Target, the arsenical resistance operon transcriptional repressor ArsD from Bacillota: MKKMYIYEGAMCCSTGVCGPSPDEELMRVSTLVDKLKKSGASIERYNLTNNTKEFVENKTVNSLLDEKGEDVLPVVIVDDEVVMTAKYPSNEEFYEMLFLDGDAIEETNNDGGSCCSGSGCCC

Starting nanobody (VHH): QVQLQESGGGLVQAGGSLRLSCAASGSHEPPDSMGWYRQAPGKQREFVAISYEEFRVYAGSVKGRFTISRDNAKNTVYLQMNSLEPEDTAVYYCNVVLNGVWYWGQGTQVTVSA

Modelled complex:
Amino acid sequence: MKKMYIYEGAMCCSTGVCGPSPDEELMRVSTLVDKLKKSGASIERYNLTNNTKEFVENKTVNSLLDEKGEDVLPVVIVDDEVVMTAKYPSNEEFYEMLFLDGDAIEETNNDGGSCCSGSGCCC
Amino acid sequence: QVQLQESGGGLVQAGGSLRLSCAASGSHEPPDSMGWYRQAPGKQREFVAISYEEFRVYAGSVKGRFTISRDNAKNTVYLQMNSLEPEDTAVYYCNVVLNGVWYWGQGTQVTVSA
């Protein structure tokens, strides 16, 4: 099972969903990551402000940030390889990065609109 | 528990400089990270800079113009802002993370006139 790490940009709160106008991409990613984790995927998300130690300790992420600053985030790492920078993977890219043999998880329709799936939102 | 007090804001002409300070008190432990955010009217609060030990990260819009520094003996973080532009006008908030808990100051106004 591949392990994915997503090093994410700074957010105004520890839950990552902030403000009166939530970022639609962040909501999509949170919904998909919840679904994939319930299906057994290993995905860890680190926030620059809340998880700064993890950014410091990863030499690759640290070097990217030193060179390019926050704009390089998110940095997506799978099995110690950087697979994406400066954007989040699409839903299809998430599946491809985590499942080498194309083991597809049937997607449920999202009716959209939900801010967080049971987590507190703040900012 | 942790209390944050910003200072150093004010009115400055474009091209000018200001130095912000933020002192943390009310905790026996030094903070893990200290940083700065800002919020312009009608906008979301946005990241400016963060300091953790020798690690420093800046937002792209301020990289090369702003410098974060910290005095751990005083639990104080500074933001040296050079080459200020009108779009830097905002309330600047100090941020501290200690044991996973986020703390914010009341903010200090920075206004950059053309």

The site combined target loop residues (A10–C13, C18, G19, S21 and L48–N51) with helical ones (T52, K53, V56, N62, L65, D66 and E70). The starting binder's CDR2 lay against target L48 and the helices, while framework Y37 and F47 and CDR3 W102 met the loops. Numbering runs sequentially along each chain and follows no antibody scheme, and all mutations are in the binder. Every structure and change in binding was computed, and none was checked by measurement.

## Variant 1

V57Y+A59Y, both in CDR2, was predicted to be strongly deleterious relative to the starting design. Y57 kept the valine's contacts with target L48, L65 and E70, reached G69 and hydrogen-bonded to the E70 backbone. Y59 also leaned on E70. However, binder F55 lost target F55, and binder K63 lost target K68, so the two bulky rings may have displaced their neighbours.

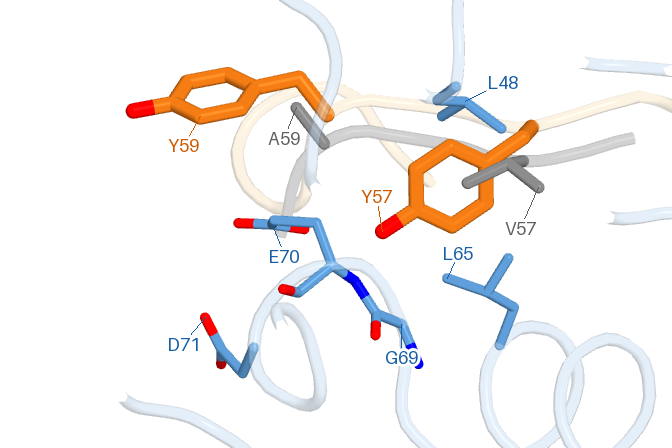
V57Y+A59Y with target L48, L65, G69, E70 and D71, showing old side chains in gray, new ones in orange and target residues in blue. Dashes in these pictures mark polar contacts in a single prediction; the discussion ignores those that don't recur across predictions.

## Variant 2

Y52W+F55H+Y58N+G100Y was expected to hurt binding. In CDR2, W52 traded target K53 and V56 for L48 and L65, and N58 lost the backbone hydrogen bond to target E70. Binder F55 had spanned target L48, T52, F55, V56, N62 and L65, but the more polar histidine kept only N62. A new hydrogen bond from CDR3 Y100 to target E54 apparently did not compensate.

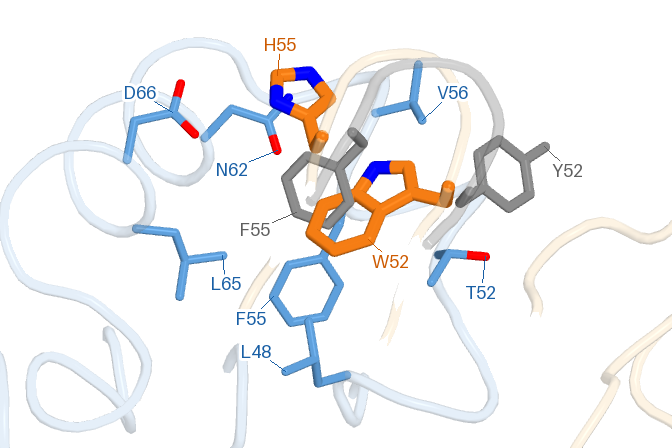
F55H and Y52W with target L48, T52, F55, V56, N62, L65 and D66.

## Variant 3

Y52M+V57Y+A59H+G100Q was predicted to be severely damaging. The complex could not be modelled reliably, so the new contacts were unknown. The variant removed the ring that had rested on target T52, K53 and V56 and again put tyrosine at binder position 57, either of which could have contributed.

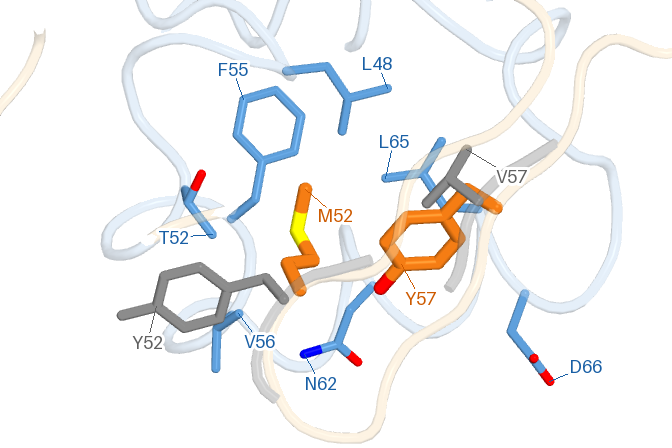
V57Y and Y52M with target L48, T52, F55, V56, N62, L65 and D66.

## Variant 4

E53D+W102Q was predicted to be beneficial and became the running best. Neither acid at CDR2 position 53 made lasting contact. In CDR3, W102 had covered target M11, C13, S14, T49 and N50, whereas Q102 touched C13 and T49 and kept the hydrogen bond to N50. Binder Y37 exchanged its bond to the target M11 backbone for contact with A10. A slimmer, polar side chain may have suited these loops, although the contacts did not clearly explain the gain.

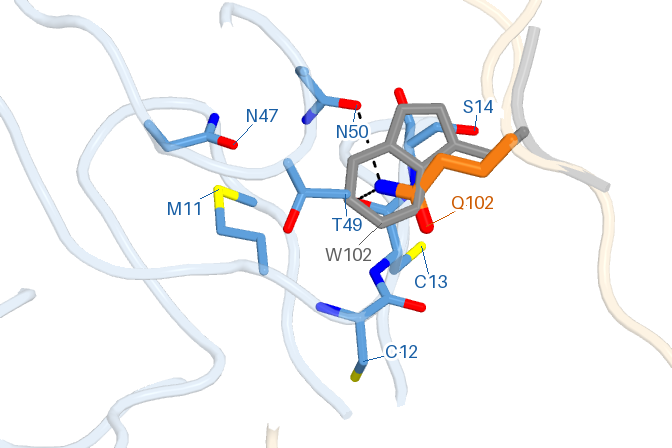
W102Q with target M11, C12, C13, S14, N47, T49 and N50.

## Variant 5

Against the new running best, V57F+Y58K+N95H+Q102P was expected to hurt. F57 added target G69 and CDR3 H95 settled on target T49, but K58 lost the backbone bond to target E70. Proline, which has no hydrogen-bond donor, gave up Q102's bond to target N50. Binder F47 and F55 also lost target E70 and L48 respectively, perhaps crowded by the ring at 57.

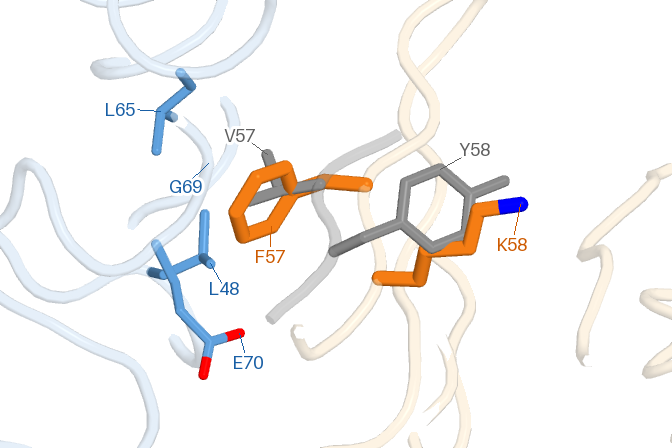
V57F and Y58K with target L48, L65, G69 and E70.

## Variant 6

F55L+V57I was predicted to be highly deleterious. L55 only grazed target V56 and N62, and I57 held L65 but lost L48 and E70. The binder shifted, bringing its framework Q44 against target G19 and P20. Both mutations preserved hydrophobicity, which suggested that this patch also required the right shape.

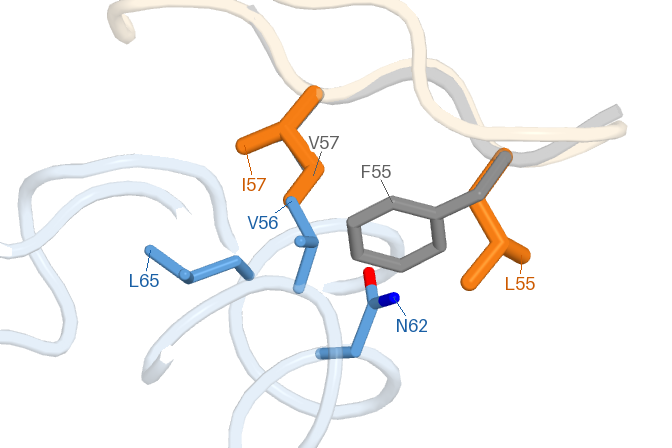
F55L+V57I with target V56, N62 and L65, the old binder laid onto the new pose.

## Variant 7

A large deleterious effect was predicted for V57R+N95Q. R57 formed a salt bridge with target D66 and a hydrogen bond with N62, retaining L65 but leaving L48 and E70. Position 95 brushed target T49 before and after. Exposed polar bonds compete with water and were probably a poor exchange for covering L48.

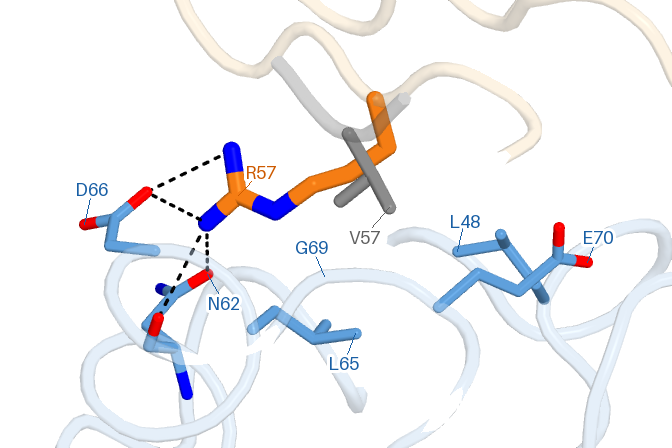
V57R with target L48, N62, L65, D66, G69 and E70.

## Variant 8

I50E+Q102E was expected to hurt badly, and it yielded no dependable model of the complex. CDR2 I50 had rested on target L48, where a carboxylate would be costly to bury. Glutamate at 102 also lacked the amide donor that may have served the bond to target N50.

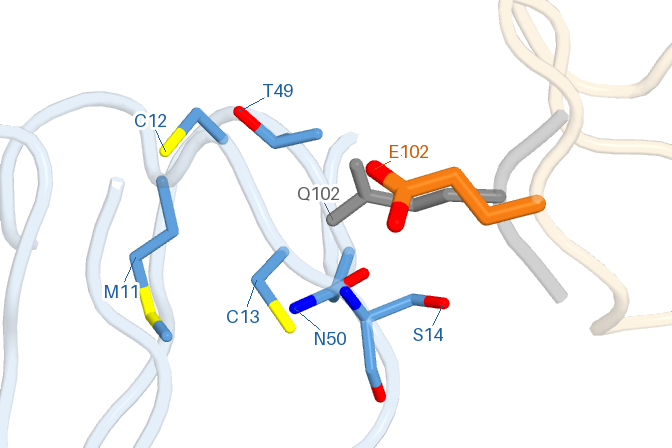
Q102E with target M11, C12, C13, S14, T49 and N50, the variant laid onto the earlier design's pose.

## Variant 9

S33R+G100S was predicted to be very damaging. CDR1 S33 had only skimmed target T49 and T52, while R33 pressed on both and bonded to the T49 backbone. Position 100 still made no lasting contact, and binder Q102 lost target T49. The long, charged arginine may have fitted poorly despite its added contacts.

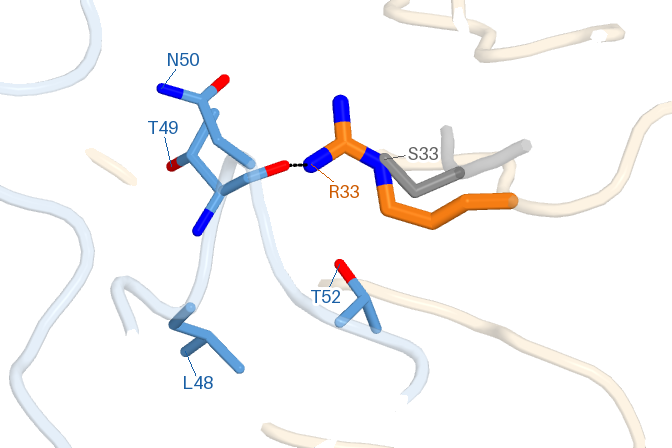
S33R with target L48, T49, N50 and T52.

## Variant 10

The prediction for S33T+Y58A+V97I+G100N was deleterious. T33 gained a hydrogen bond to target T52, and N100 stayed clear of the target. A58 lost the backbone bond to target E70, CDR3 I97 loosened the valine's contact with target T49, and binder Q102 lost both T49 and its bond to N50. These losses plausibly outweighed the gain.

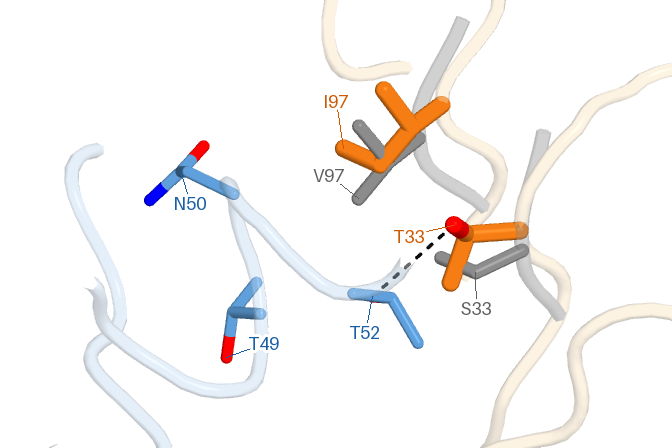
S33T and V97I with target T49, N50 and T52.

## Variant 11

I50F+Y52E was expected to hurt considerably. F50 stayed on target L48 and added T52, and the binder G60 backbone bonded to target D71. E52, however, kept only T52 of the tyrosine's partners, losing V56 and forming no salt bridge with K53. A charge seemed a poor substitute for a flat ring against this helix, though F50 may have shared responsibility.

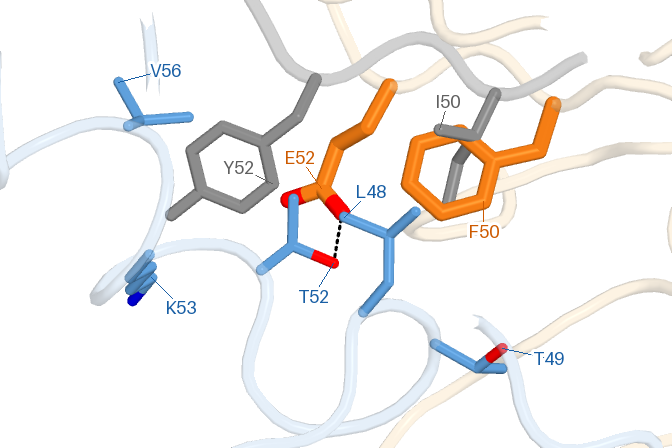
Y52E and I50F with target L48, T49, T52, K53 and V56.

## Variant 12

Y52V+N95K was predicted to be strongly damaging, with no trustworthy placement of the binder. Valine was probably too short to span target T52, K53 and V56, and lysine introduced a charge where asparagine had lain near target T49. Their effects could not be separated.

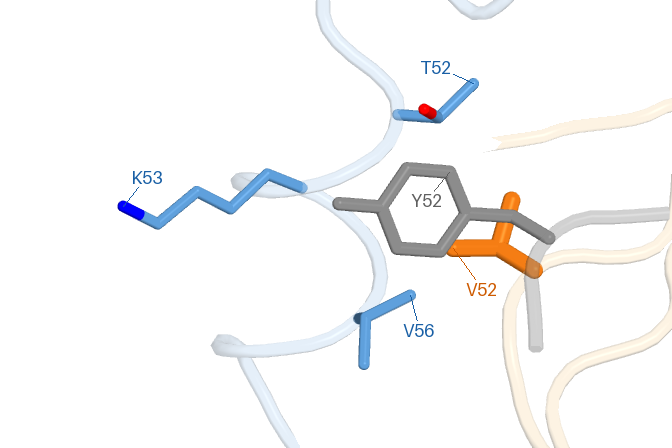
Y52V with target T52, K53 and V56.

## Variant 13

S33N+Y58F+A59G+V101M was predicted to be neutral, and the running best stood. N33 turned the serine's light contacts into hydrogen bonds with target T52 and the T49 backbone. F58 preserved the backbone bond to target E70, suggesting that the tyrosine hydroxyl was dispensable. G59 remained marginal to the interface, and CDR3 M101 remained outside it.

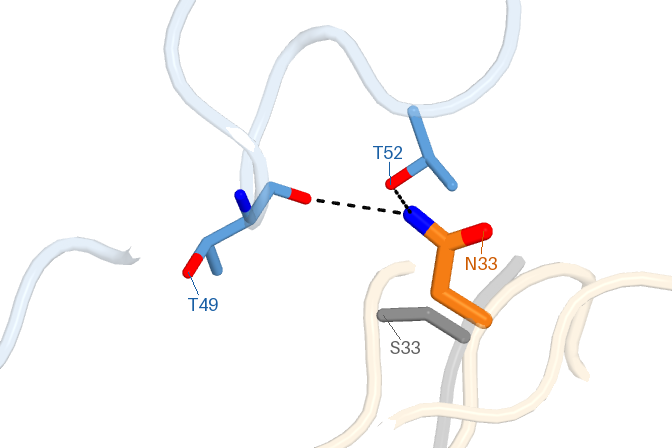
S33N with target T49 and T52.

## Variant 14

P31T+F55W+V57L+G100F was predicted to be advantageous and replaced the running best. W55 covered target L48, T52, V56, N62 and L65 and added a hydrogen bond to N62, though it no longer touched target F55. L57 retained the valine's partners, and binder I50 gained target T52. F100 bonded to target N50 through its backbone, while CDR1 T31 stayed away. Tryptophan offers both a broad nonpolar face and an NH donor, which may have suited this patch, but no mutation was tested alone.

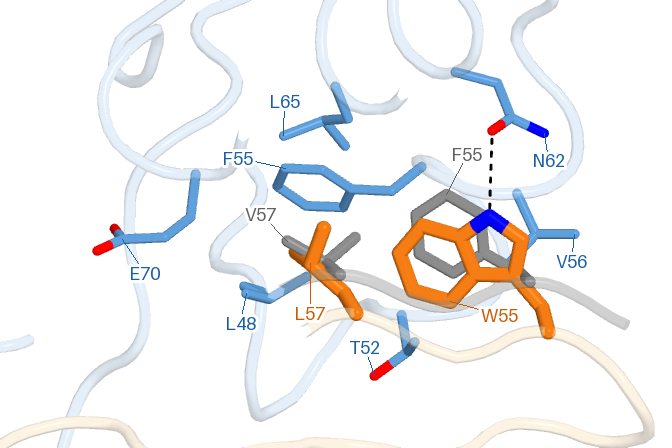
F55W and V57L with target L48, T52, F55, V56, N62, L65 and E70.

## Variant 15

Compared with variant 14, I50L+L57S was expected to hurt substantially. L50 kept the isoleucine's contacts with target L48 and T52, but the small, polar S57 scarcely reached L48 and L65 and lost E70. Uncovering those leucines was the likelier cause, and a new bond from binder K63 to the target D66 backbone did not offset it.

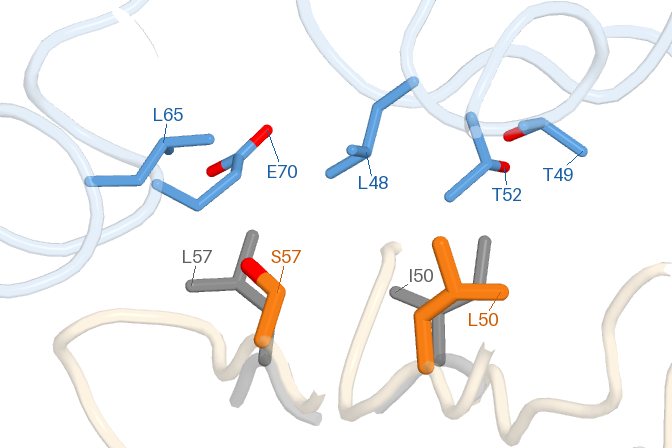
I50L+L57S with target L48, T49, T52, L65 and E70.

## Variant 16

S33R+I50M+Y52R+L57I was predicted to be severely deleterious. No reliable pose emerged, leaving the cause uncertain. Two arginines had been introduced in the region facing target T52 and the positively charged K53, and both aliphatic side chains over target L48 had changed shape.

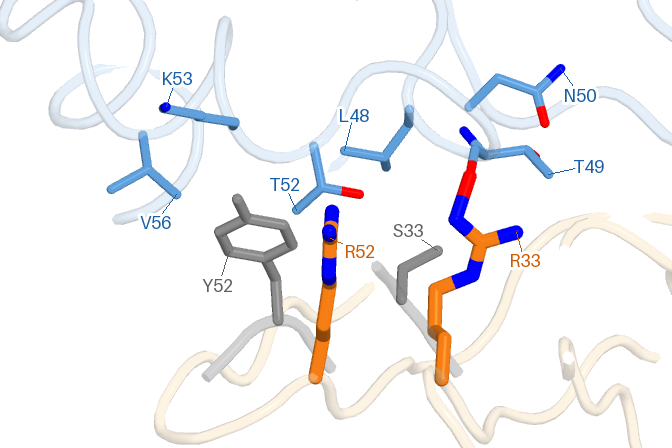
S33R and Y52R with target L48, T49, N50, T52, K53 and V56.

## Variant 17

H28I+V101E was expected to help, and it became the running best. CDR1 position 28 made no lasting contact with either side chain, and CDR3 position 101 only brushed target N50 before and after. Direct contacts did not explain the improvement.

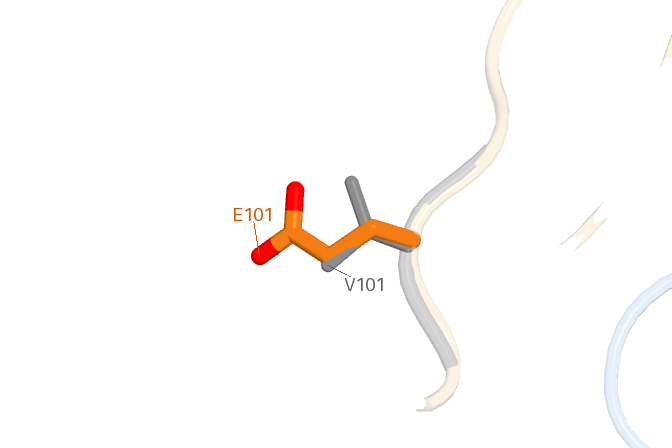
V101E, with no target residue close enough to be drawn.

## Variant 18

S33G+Y52L+V97I+Q102W was predicted to be highly damaging and gave no credible pose. It removed the hydroxyl that by then bonded to target T52, the ring at binder position 52, and a glutamine bonded to target N50 and the M11 backbone. It also enlarged V97 beside target T49. The starting design had accommodated W102, so that mutation was unlikely to be the whole explanation.

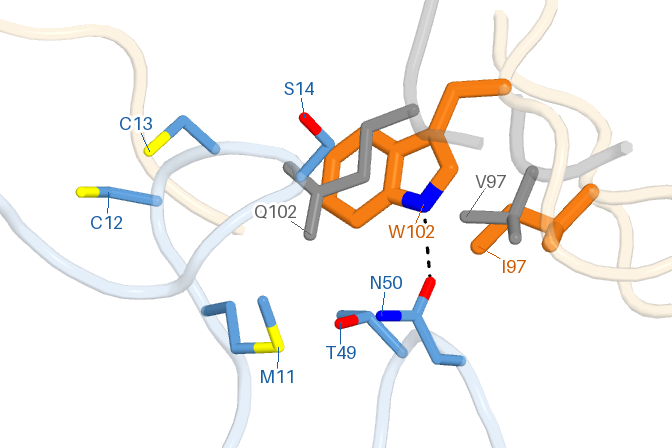
Q102W and V97I with target M11, C12, C13, S14, T49 and N50.

## Final design

Variant 17 was the overall best, with a confidently modelled interface and far better predicted binding than the start. It carried H28I+P31T+E53D+F55W+V57L+G100F+V101E+W102Q.

Final sequence: QVQLQESGGGLVQAGGSLRLSCAASGSIEPTDSMGWYRQAPGKQREFVAISYDEWRLYAGSVKGRFTISRDNAKNTVYLQMNSLEPEDTAVYYCNVVLNFEQYWGQGTQVTVSA

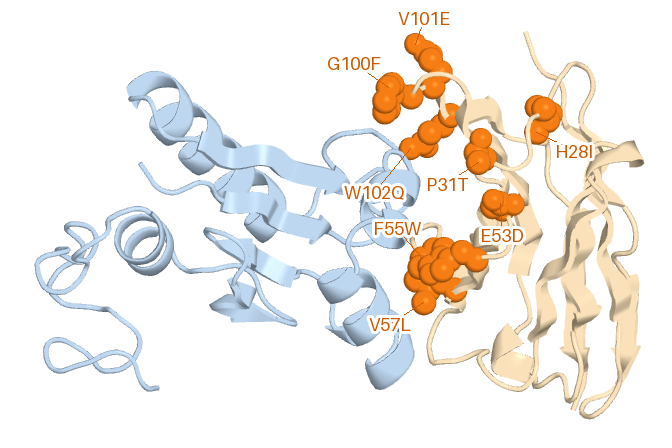
The whole final complex, with the target in pale blue, the binder in pale orange and side chains that differ from the start as orange spheres.

The predictions favored well-fitted nonpolar cover from CDR2 over target L48, V56 and L65. That meant isoleucine at binder position 50, tyrosine at 52, a large aromatic at 55 (tryptophan also bonded to target N62) and valine or leucine at 57. Every variant that replaced I50 or Y52 fared worse, although always with other mutations present.

Around target T49, N50 and T52, the predictions favored modest side chains and neutral hydrogen bonds: serine or asparagine at binder position 33, valine at 97, the backbone of F100 and glutamine at 102. Framework Y37, R45, F47 and W104 completed the interface, chiefly against target A10, C12, L48 and T49.

The predictions argued against charges at binder positions 33, 50, 52 and 57, smaller or more polar side chains at 55, and rings or serine at 57. Extra hydrogen bonds, and even a salt bridge, did not rescue variants that gave up the nonpolar fit.